User: What is the target, and where does the binder sit?

Advisor: It is a DUF3562 domain-containing protein from Cupriavidus. The binder, a nanobody, sits on a mostly helical surface. Nothing here has been made or assayed; structures and outcomes alike are computed.

User: Here are the sequences, each numbered sequentially.

Target: MKHDSDEGRELEIRNVLINKWDPIGIKDVPEARDEYDSYIPAILELIERGADLDVLSSYLVWVEAERIGLPVRLAIAKEVANELLTHNRSH

Starting nanobody: QVQLQESGGGLVQPGGSLRLSCAASGSVSNISPMGWYRQAPGKQRELVAAITTLGVPDYADSVKGRFTISRDNAKNTVYLQMNSLKPEDTAVYYCTAFDKTLIVTYWGQGTQVTVSS

Predicted complex (target, then binder):
């Protein structure tokens, strides 16, 4: 059953990515707040398809390693994925 | 160790289509995403497409709408359907598989795709 607050879910994901994940370190740069927006559709679709913590955190570390080319931060990625699942799965 | 076996490359005219396949074998239980990179002579290797175990794709902007990635989890196989091919798609295409536990990427040997009149 899909929630009617898809715009709210996208904004919530954006805020978590900027404030909690932020692998590039741009959360204090207002002009860059859309830097992670390209990942939101994939994250939302993963949640919609029932991704668990392992699947969602693996996407985040894959982005860190392969899309961006940065050192992987697995513990942070798991914490971020857990927050994304908690906020977007149960409400 | 993960072994990747690619197939489907070749020579095609502009506007044509090709379908690449890549089967993963070995220690595959922790693989996600799988995907494709390409490298043209004198250029950096670039992501083309990747797909998670849940079938969620991620495409480079240059191929969106023309390429479709898909995955058969039972066979540990990823496919890349390449339509409306252009000369700038000419490259060696590499299958990749990301091990989410070891945080390493396995690479295939590559298959040549040539789009030429």
């Amino acid at each position: 059953m899909k929630h009617d607050s898809d715009e709210g879910r996208e904004l919530e994901i954006r805020n978590v990515l900027i404030n909690k994940w932020d692998p590039i370190g741009i959360k204090d740069v207002p002009e860059a707040r859309d830097e992670y927006d390209s990942y939101i559709p994939a994250i939302l679709e993963l949640i919609e398809r029932g991704a668990d913590l392992d699947v969602l955190s693996s996407y985040l570390v894959w982005v860190e390693a392969e899309r961006i080319g940065l050192p992987v931060r697995l513990a942070i990625a798991k914490e971020v994925a857990n927050e994304l699942l908690t906020h977007n799965r149960s409400h | 160790q993960v072994q990747l076996q690619e197939s489907g490359g070749g020579l095609v005219q502009p506007g044509g289509s090709l379908r690449l396949s890549c089967a993963a074998s070995g220690s595959v239980s922790n693989i996600s995403p799988m995907g494709w990179y390409r490298q043209a002579p004198g250029k950096q290797r670039e992501l083309v497409a990747a797909i998670t175990t849940l079938g969620v794709p991620d495409y480079a902007d240059s191929v969106k709408g023309r390429f479709t990635i898909s995955r058969d989890n039972a066979k540990n196989t990823v496919y890349l359907q390449m339509n409306s091919l252009k000369p700038e798609d000419t490259a060696v295409y590499y299958c990749t598989a990301f091990d989410k536990t070891l945080i390493v990427t396995y690479w295939g040997q590559g298959t040549q795709v040539t789009v030429s009149s």

How do they meet?

Advisor: The nanobody's CDR2 lies against the target's Leu46, Arg49 and Tyr59, and CDR3 against its Ser58, Val61 and Trp62. Framework residues reach the target's Glu66 and Arg67. This design begins as the incumbent, the best so far, on which each mutant is built and against which it is judged.

User: What does A50P/L54F/F98I do?

Advisor: This mutant is predicted to bind far more weakly, with no reliable pose. Originally, CDR2's Ala50 and CDR3's Phe98 both touch the target's Trp62, while CDR2's Leu54 rests on its Leu46, Ala51 and Val55. No single replacement can be blamed yet.

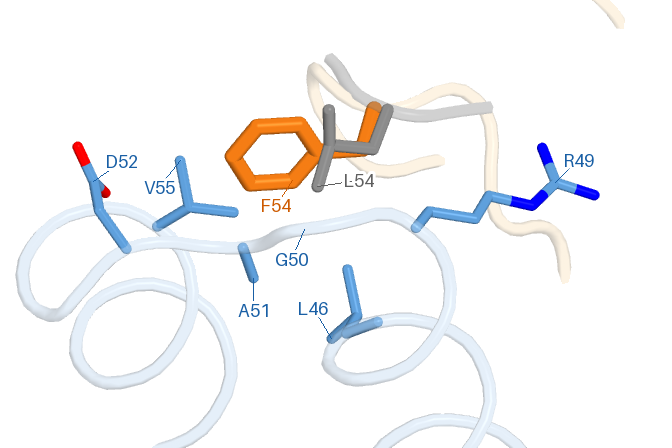
L54F overlaid on the earlier pose near the target's Leu46, Arg49 and Val55, with the old side chain gray, the new orange and target residues blue. Throughout, dashed lines are the polar contacts of just the one model drawn; a bond that most other predictions lack is treated as absent in the text.

User: And F98N?

Advisor: It is predicted to destabilize the complex greatly, leaving its arrangement uncertain. Phe98 covers the target's Val61, Trp62 and Ala65, a nonpolar patch that a small, polar amide probably cannot fill.

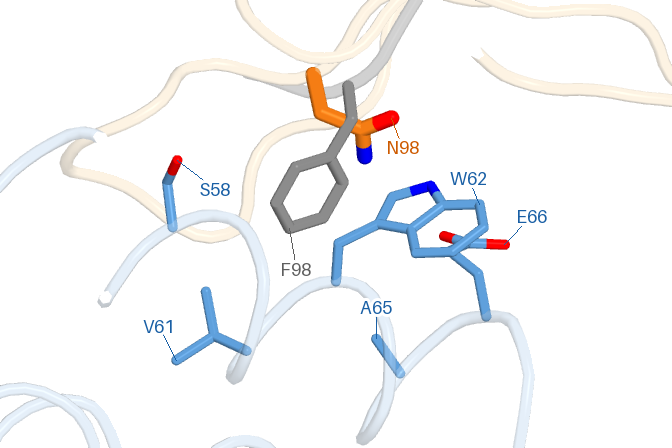
F98N beside the target's Val61, Trp62 and Ala65.

User: What about S32L/T52M/T105H?

Advisor: The prediction is weaker binding. Leu32 in CDR1 grazes the target's Val55 and Ser58, where serine had no steady contact. Met52 extends threonine's contact with the target's Leu46 to Tyr59 and Trp62, and His105 keeps the hydrogen bond to its Glu66. However, the binder's Asp58 loses its hydrogen bond to the target's Tyr59, possibly through crowding.

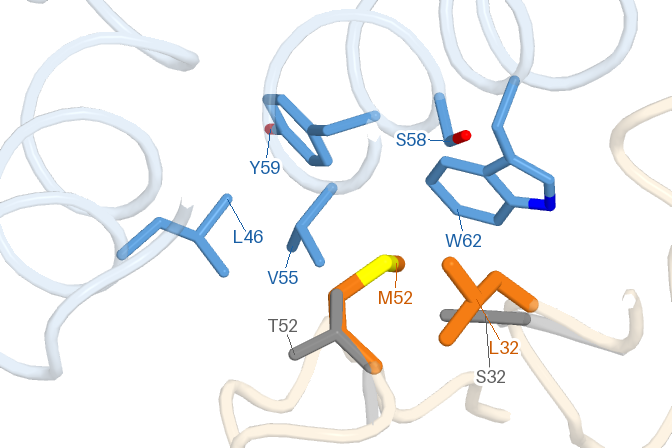
T52M and S32L with the target's Leu46, Val55, Tyr59 and Trp62.

User: F98I by itself?

Advisor: Much weaker binding is predicted, and no dependable pose emerges. Isoleucine is nonpolar too, so the patch around the target's Trp62 seems to need the ring's breadth and flatness.

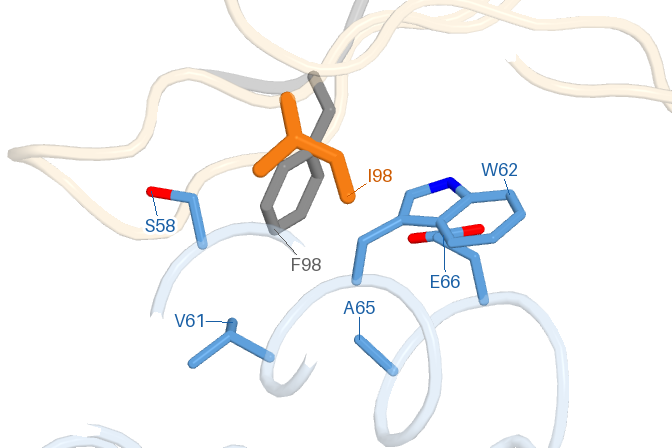
F98I near the target's Val61, Trp62 and Ala65.

User: How does V56E fare?

Advisor: It is predicted to destabilize the complex severely, and its placement is unresolved. Val56 in CDR2 nestles among the target's Ala42, Glu45, Leu46 and Arg49. Glutamate would probably bury a charge beside Glu45, despite the nearby arginine.

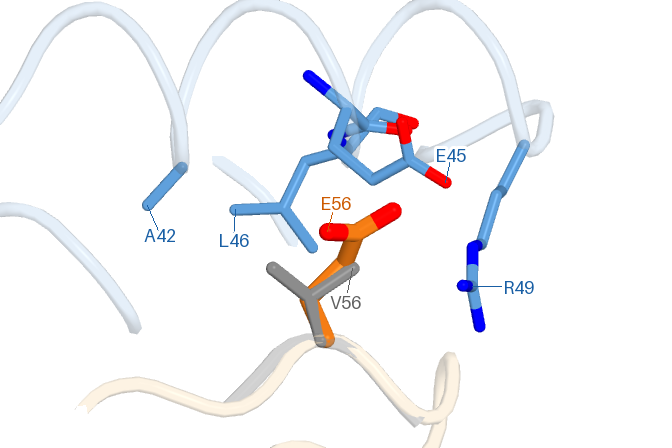
V56E superimposed on the earlier pose, among the target's Ala42, Glu45, Leu46 and Arg49.

User: L54F alone?

Advisor: This mutant is predicted to bind far more weakly, without a trustworthy pose. Besides its nonpolar packing, Leu54 makes a backbone hydrogen bond to the target's Arg49. A rigid ring may fit this niche awkwardly.

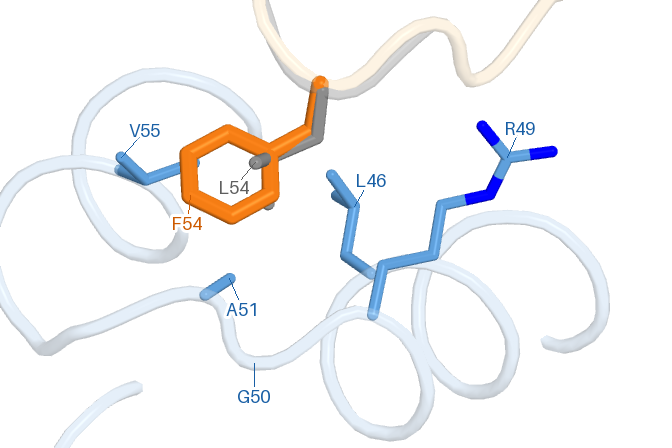
L54F beside the target's Leu46, Arg49, Ala51 and Val55.

User: And L54V?

Advisor: A large loss of stability is predicted, with the pose undetermined. Valine is shorter and branches next to the backbone, so it may fall short of the target's Leu46 and Val55.

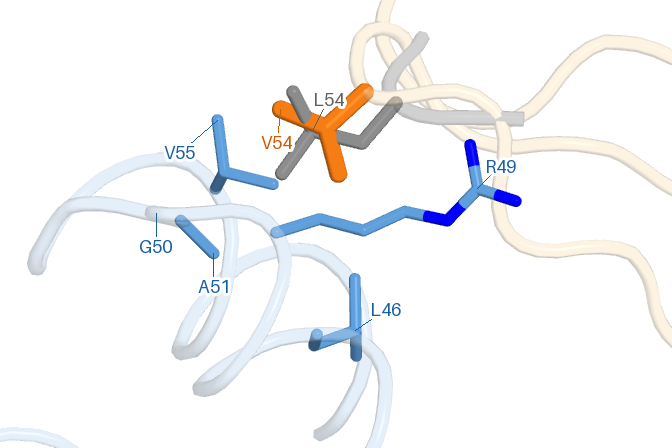
L54V near the target's Leu46, Ala51 and Val55.

User: What about L54M?

Advisor: It is predicted to bind about as tightly, so the incumbent stays. Methionine preserves leucine's contacts and backbone hydrogen bond, and also lies against the target's Arg49 and Gly50. Its flexible, nonpolar chain presumably adapts to the niche.

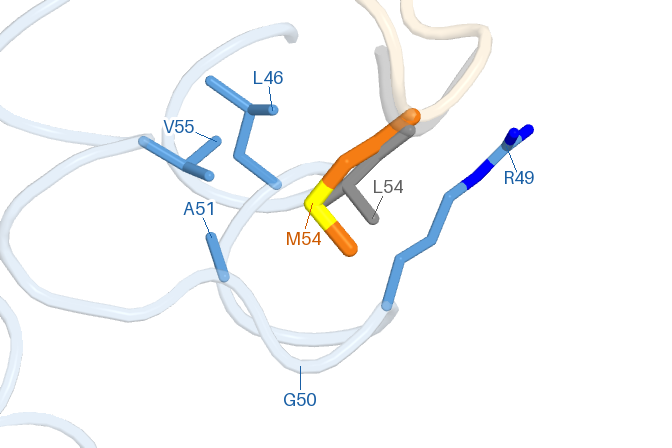
L54M with the target's Leu46, Arg49, Gly50 and Val55.

User: How does P33I/L102S/I103P do?

Advisor: It is predicted to bind more tightly and becomes the incumbent. Ile33 in CDR1 retains proline's contact with the target's Trp62 and adds Tyr59. In CDR3, position 102 stays clear of the target, and Pro103 touches its Val72 as isoleucine did. Extra packing or a stiffer loop could help, but these are not separated.

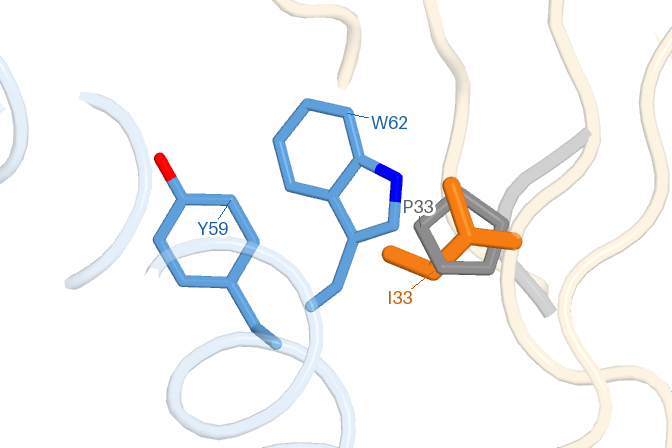
P33I next to the target's Tyr59 and Trp62.

User: And T101L?

Advisor: Predicted stability is essentially unchanged, and the replacement is not kept. Neither side chain at this CDR3 position makes steady contact with the target.

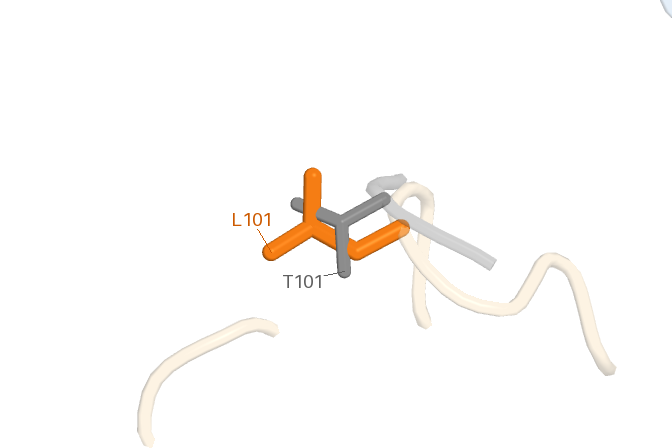
T101L, with no target residue near enough to draw.

User: What does Y59N/F98R/T105A do?

Advisor: This mutant is predicted to destabilize the complex greatly. The binder's Asn59 gains a backbone hydrogen bond to the target's Arg67, which tyrosine only brushed. Arg98 forms a salt bridge with the target's Glu66 but abandons Val61 and Trp62. Ala105 cannot hydrogen-bond to Glu66, and the binder's Lys100 leaves the target's Ser58. The new polar links apparently cannot repay these losses.

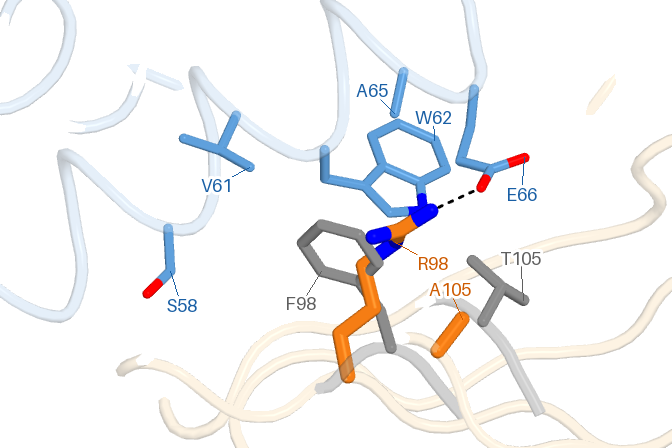
F98R and T105A near the target's Val61, Trp62 and Glu66.

User: I33Y/T52M/L54N?

Advisor: Far weaker binding is predicted, with no credible pose. The incumbent's Ile33 touches the target's Tyr59 and Trp62, and its Thr52 and Leu54 touch Leu46. Added bulk at the first two positions, or polarity at the third, could be responsible.

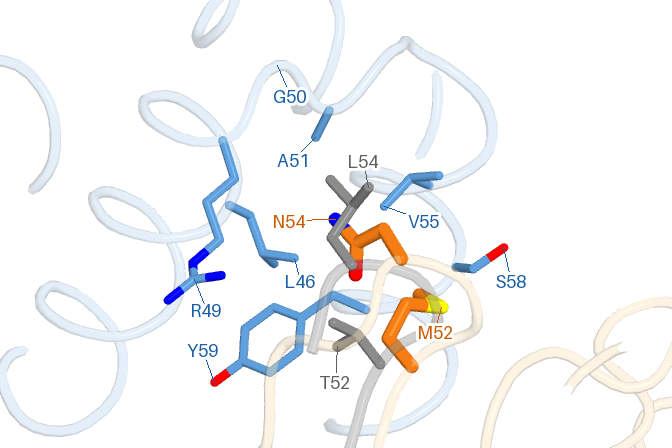
L54N and T52M with the target's Leu46, Val55 and Tyr59.

User: How about S32V?

Advisor: It is predicted to bind more weakly. Valine, like serine, only skims the target's Ser58, but the binder's Lys100 stops packing there. The branched side chain may disturb that lysine.

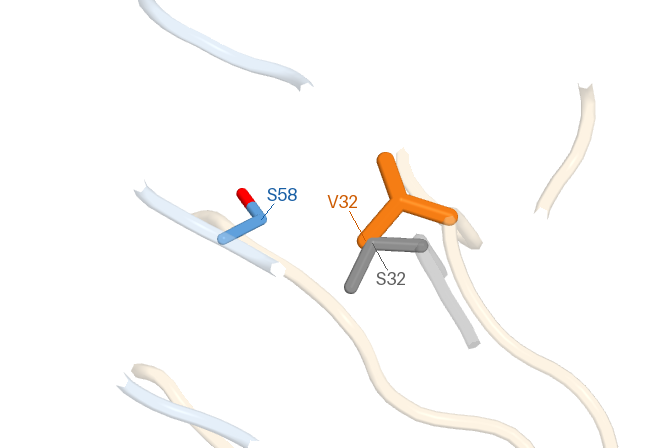
S32V beside the target's Ser58.

User: And T52N/G55S/D58V?

Advisor: These CDR2 replacements are predicted to destabilize the complex badly, and no pose is convincing. In the incumbent, Thr52 meets the target's Leu46, Gly55 hydrogen-bonds through its backbone to Arg49, and Asp58 engages the target's Tyr59, Trp62 and Arg67. Valine can make neither a side-chain hydrogen bond nor a salt bridge, though its share of the loss is unknown.

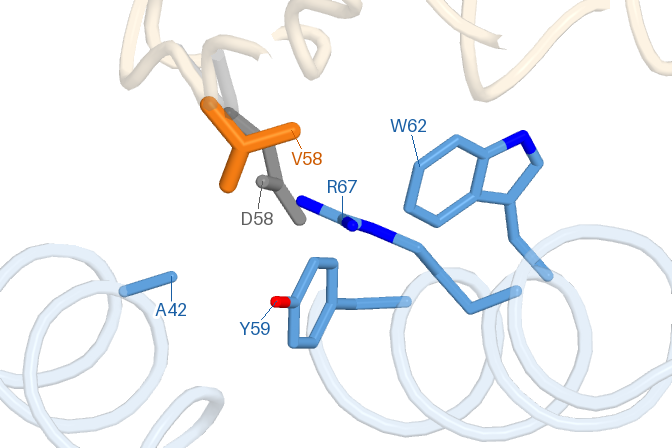
D58V placed on the earlier pose, near the target's Tyr59, Trp62 and Arg67.

User: What about L54F/F98L/K100G?

Advisor: The mutant is predicted to bind much more weakly. Phe54 keeps leucine's contacts here and adds the target's Gly50, but the binder's Gly55 and Val56 lose hold of Arg49, and its Asp58 lets go of the target's Tyr59. Leu98 retains the target's Trp62 but not Val61, and Gly100 scarcely reaches Ser58, where lysine packed. The damage appears spread over both loops.

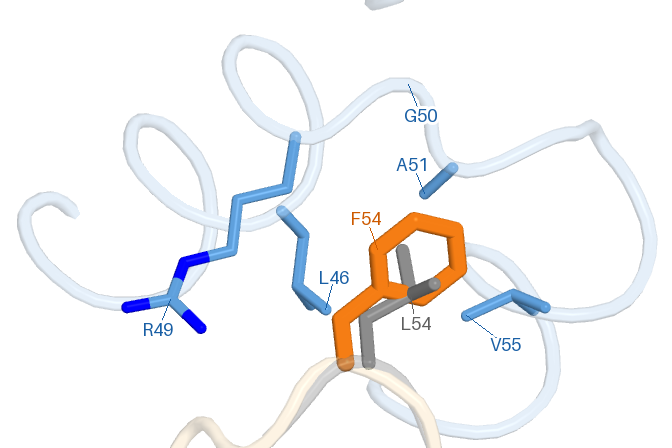
L54F among the target's Leu46, Arg49, Gly50 and Val55.

User: How does I33N/T53V/T101L fare?

Advisor: It is predicted to stabilize the complex, and all three replacements enter the incumbent. Val53 in CDR2 packs against the target's Val55, which threonine barely reached. Asn33 keeps the target's Trp62 but loses Tyr59, as does the binder's Asp58, and Leu101 still has no steady contact. Swapping a hydroxyl for a methyl beside Val55 plausibly helps, but no mutant isolates it.

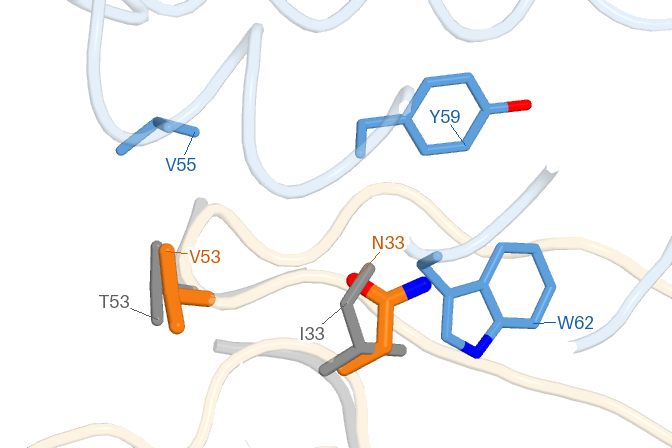
I33N and T53V with the target's Val55, Tyr59 and Trp62.

User: And D58E?

Advisor: Tighter binding is predicted, making this mutant the incumbent. The longer Glu58 hydrogen-bonds to and packs against the target's Tyr59. That seems to outweigh losing aspartate's salt bridge with the target's Arg67, and the contact between framework Leu47 and the target's Trp62.

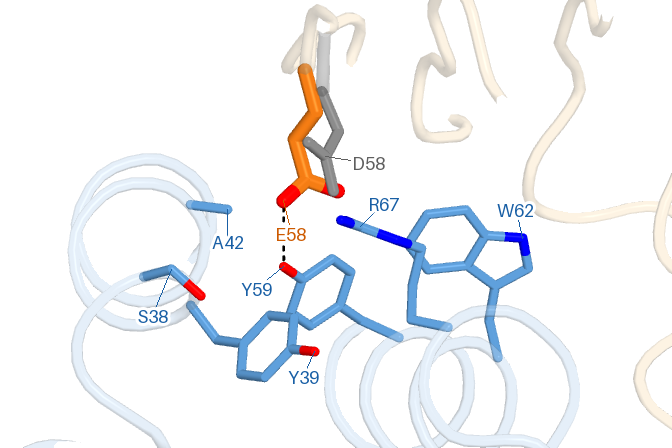
D58E near the target's Tyr59, Trp62 and Arg67.

User: Which design is best overall?

Advisor: The one carrying P33N/T53V/D58E/T101L/L102S/I103P, which is predicted to bind far more tightly than the start, with a confidently modelled interface.

Its sequence: QVQLQESGGGLVQPGGSLRLSCAASGSVSNISNMGWYRQAPGKQRELVAAITVLGVPEYADSVKGRFTISRDNAKNTVYLQMNSLKPEDTAVYYCTAFDKLSPVTYWGQGTQVTVSS

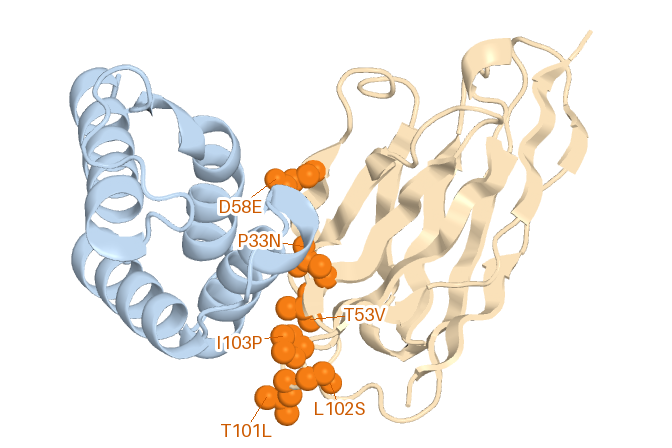
The whole final complex, with the target pale blue, the binder pale orange and changed side chains as orange spheres.

User: What does this target want from a binder?

Advisor: The predictions favor nonpolar packing edged by hydrogen bonds. Phe98 suits the target's Val61, Trp62 and Ala65. Around the target's Leu46, they favor leucine or methionine at binder position 54 and a compact, uncharged Val56, with the loop's backbone bonding to Arg49. Glutamate is preferred to aspartate at 58, reaching the target's Tyr59.

With less direct support, they favor Val53 against the target's Val55, Lys100 paired with its Asp54, and Tyr37 and Thr105 bonding to its Glu66. They disfavor losing the ring at binder position 98, phenylalanine or valine at 54, an acid at 56, and valine in place of Ser32.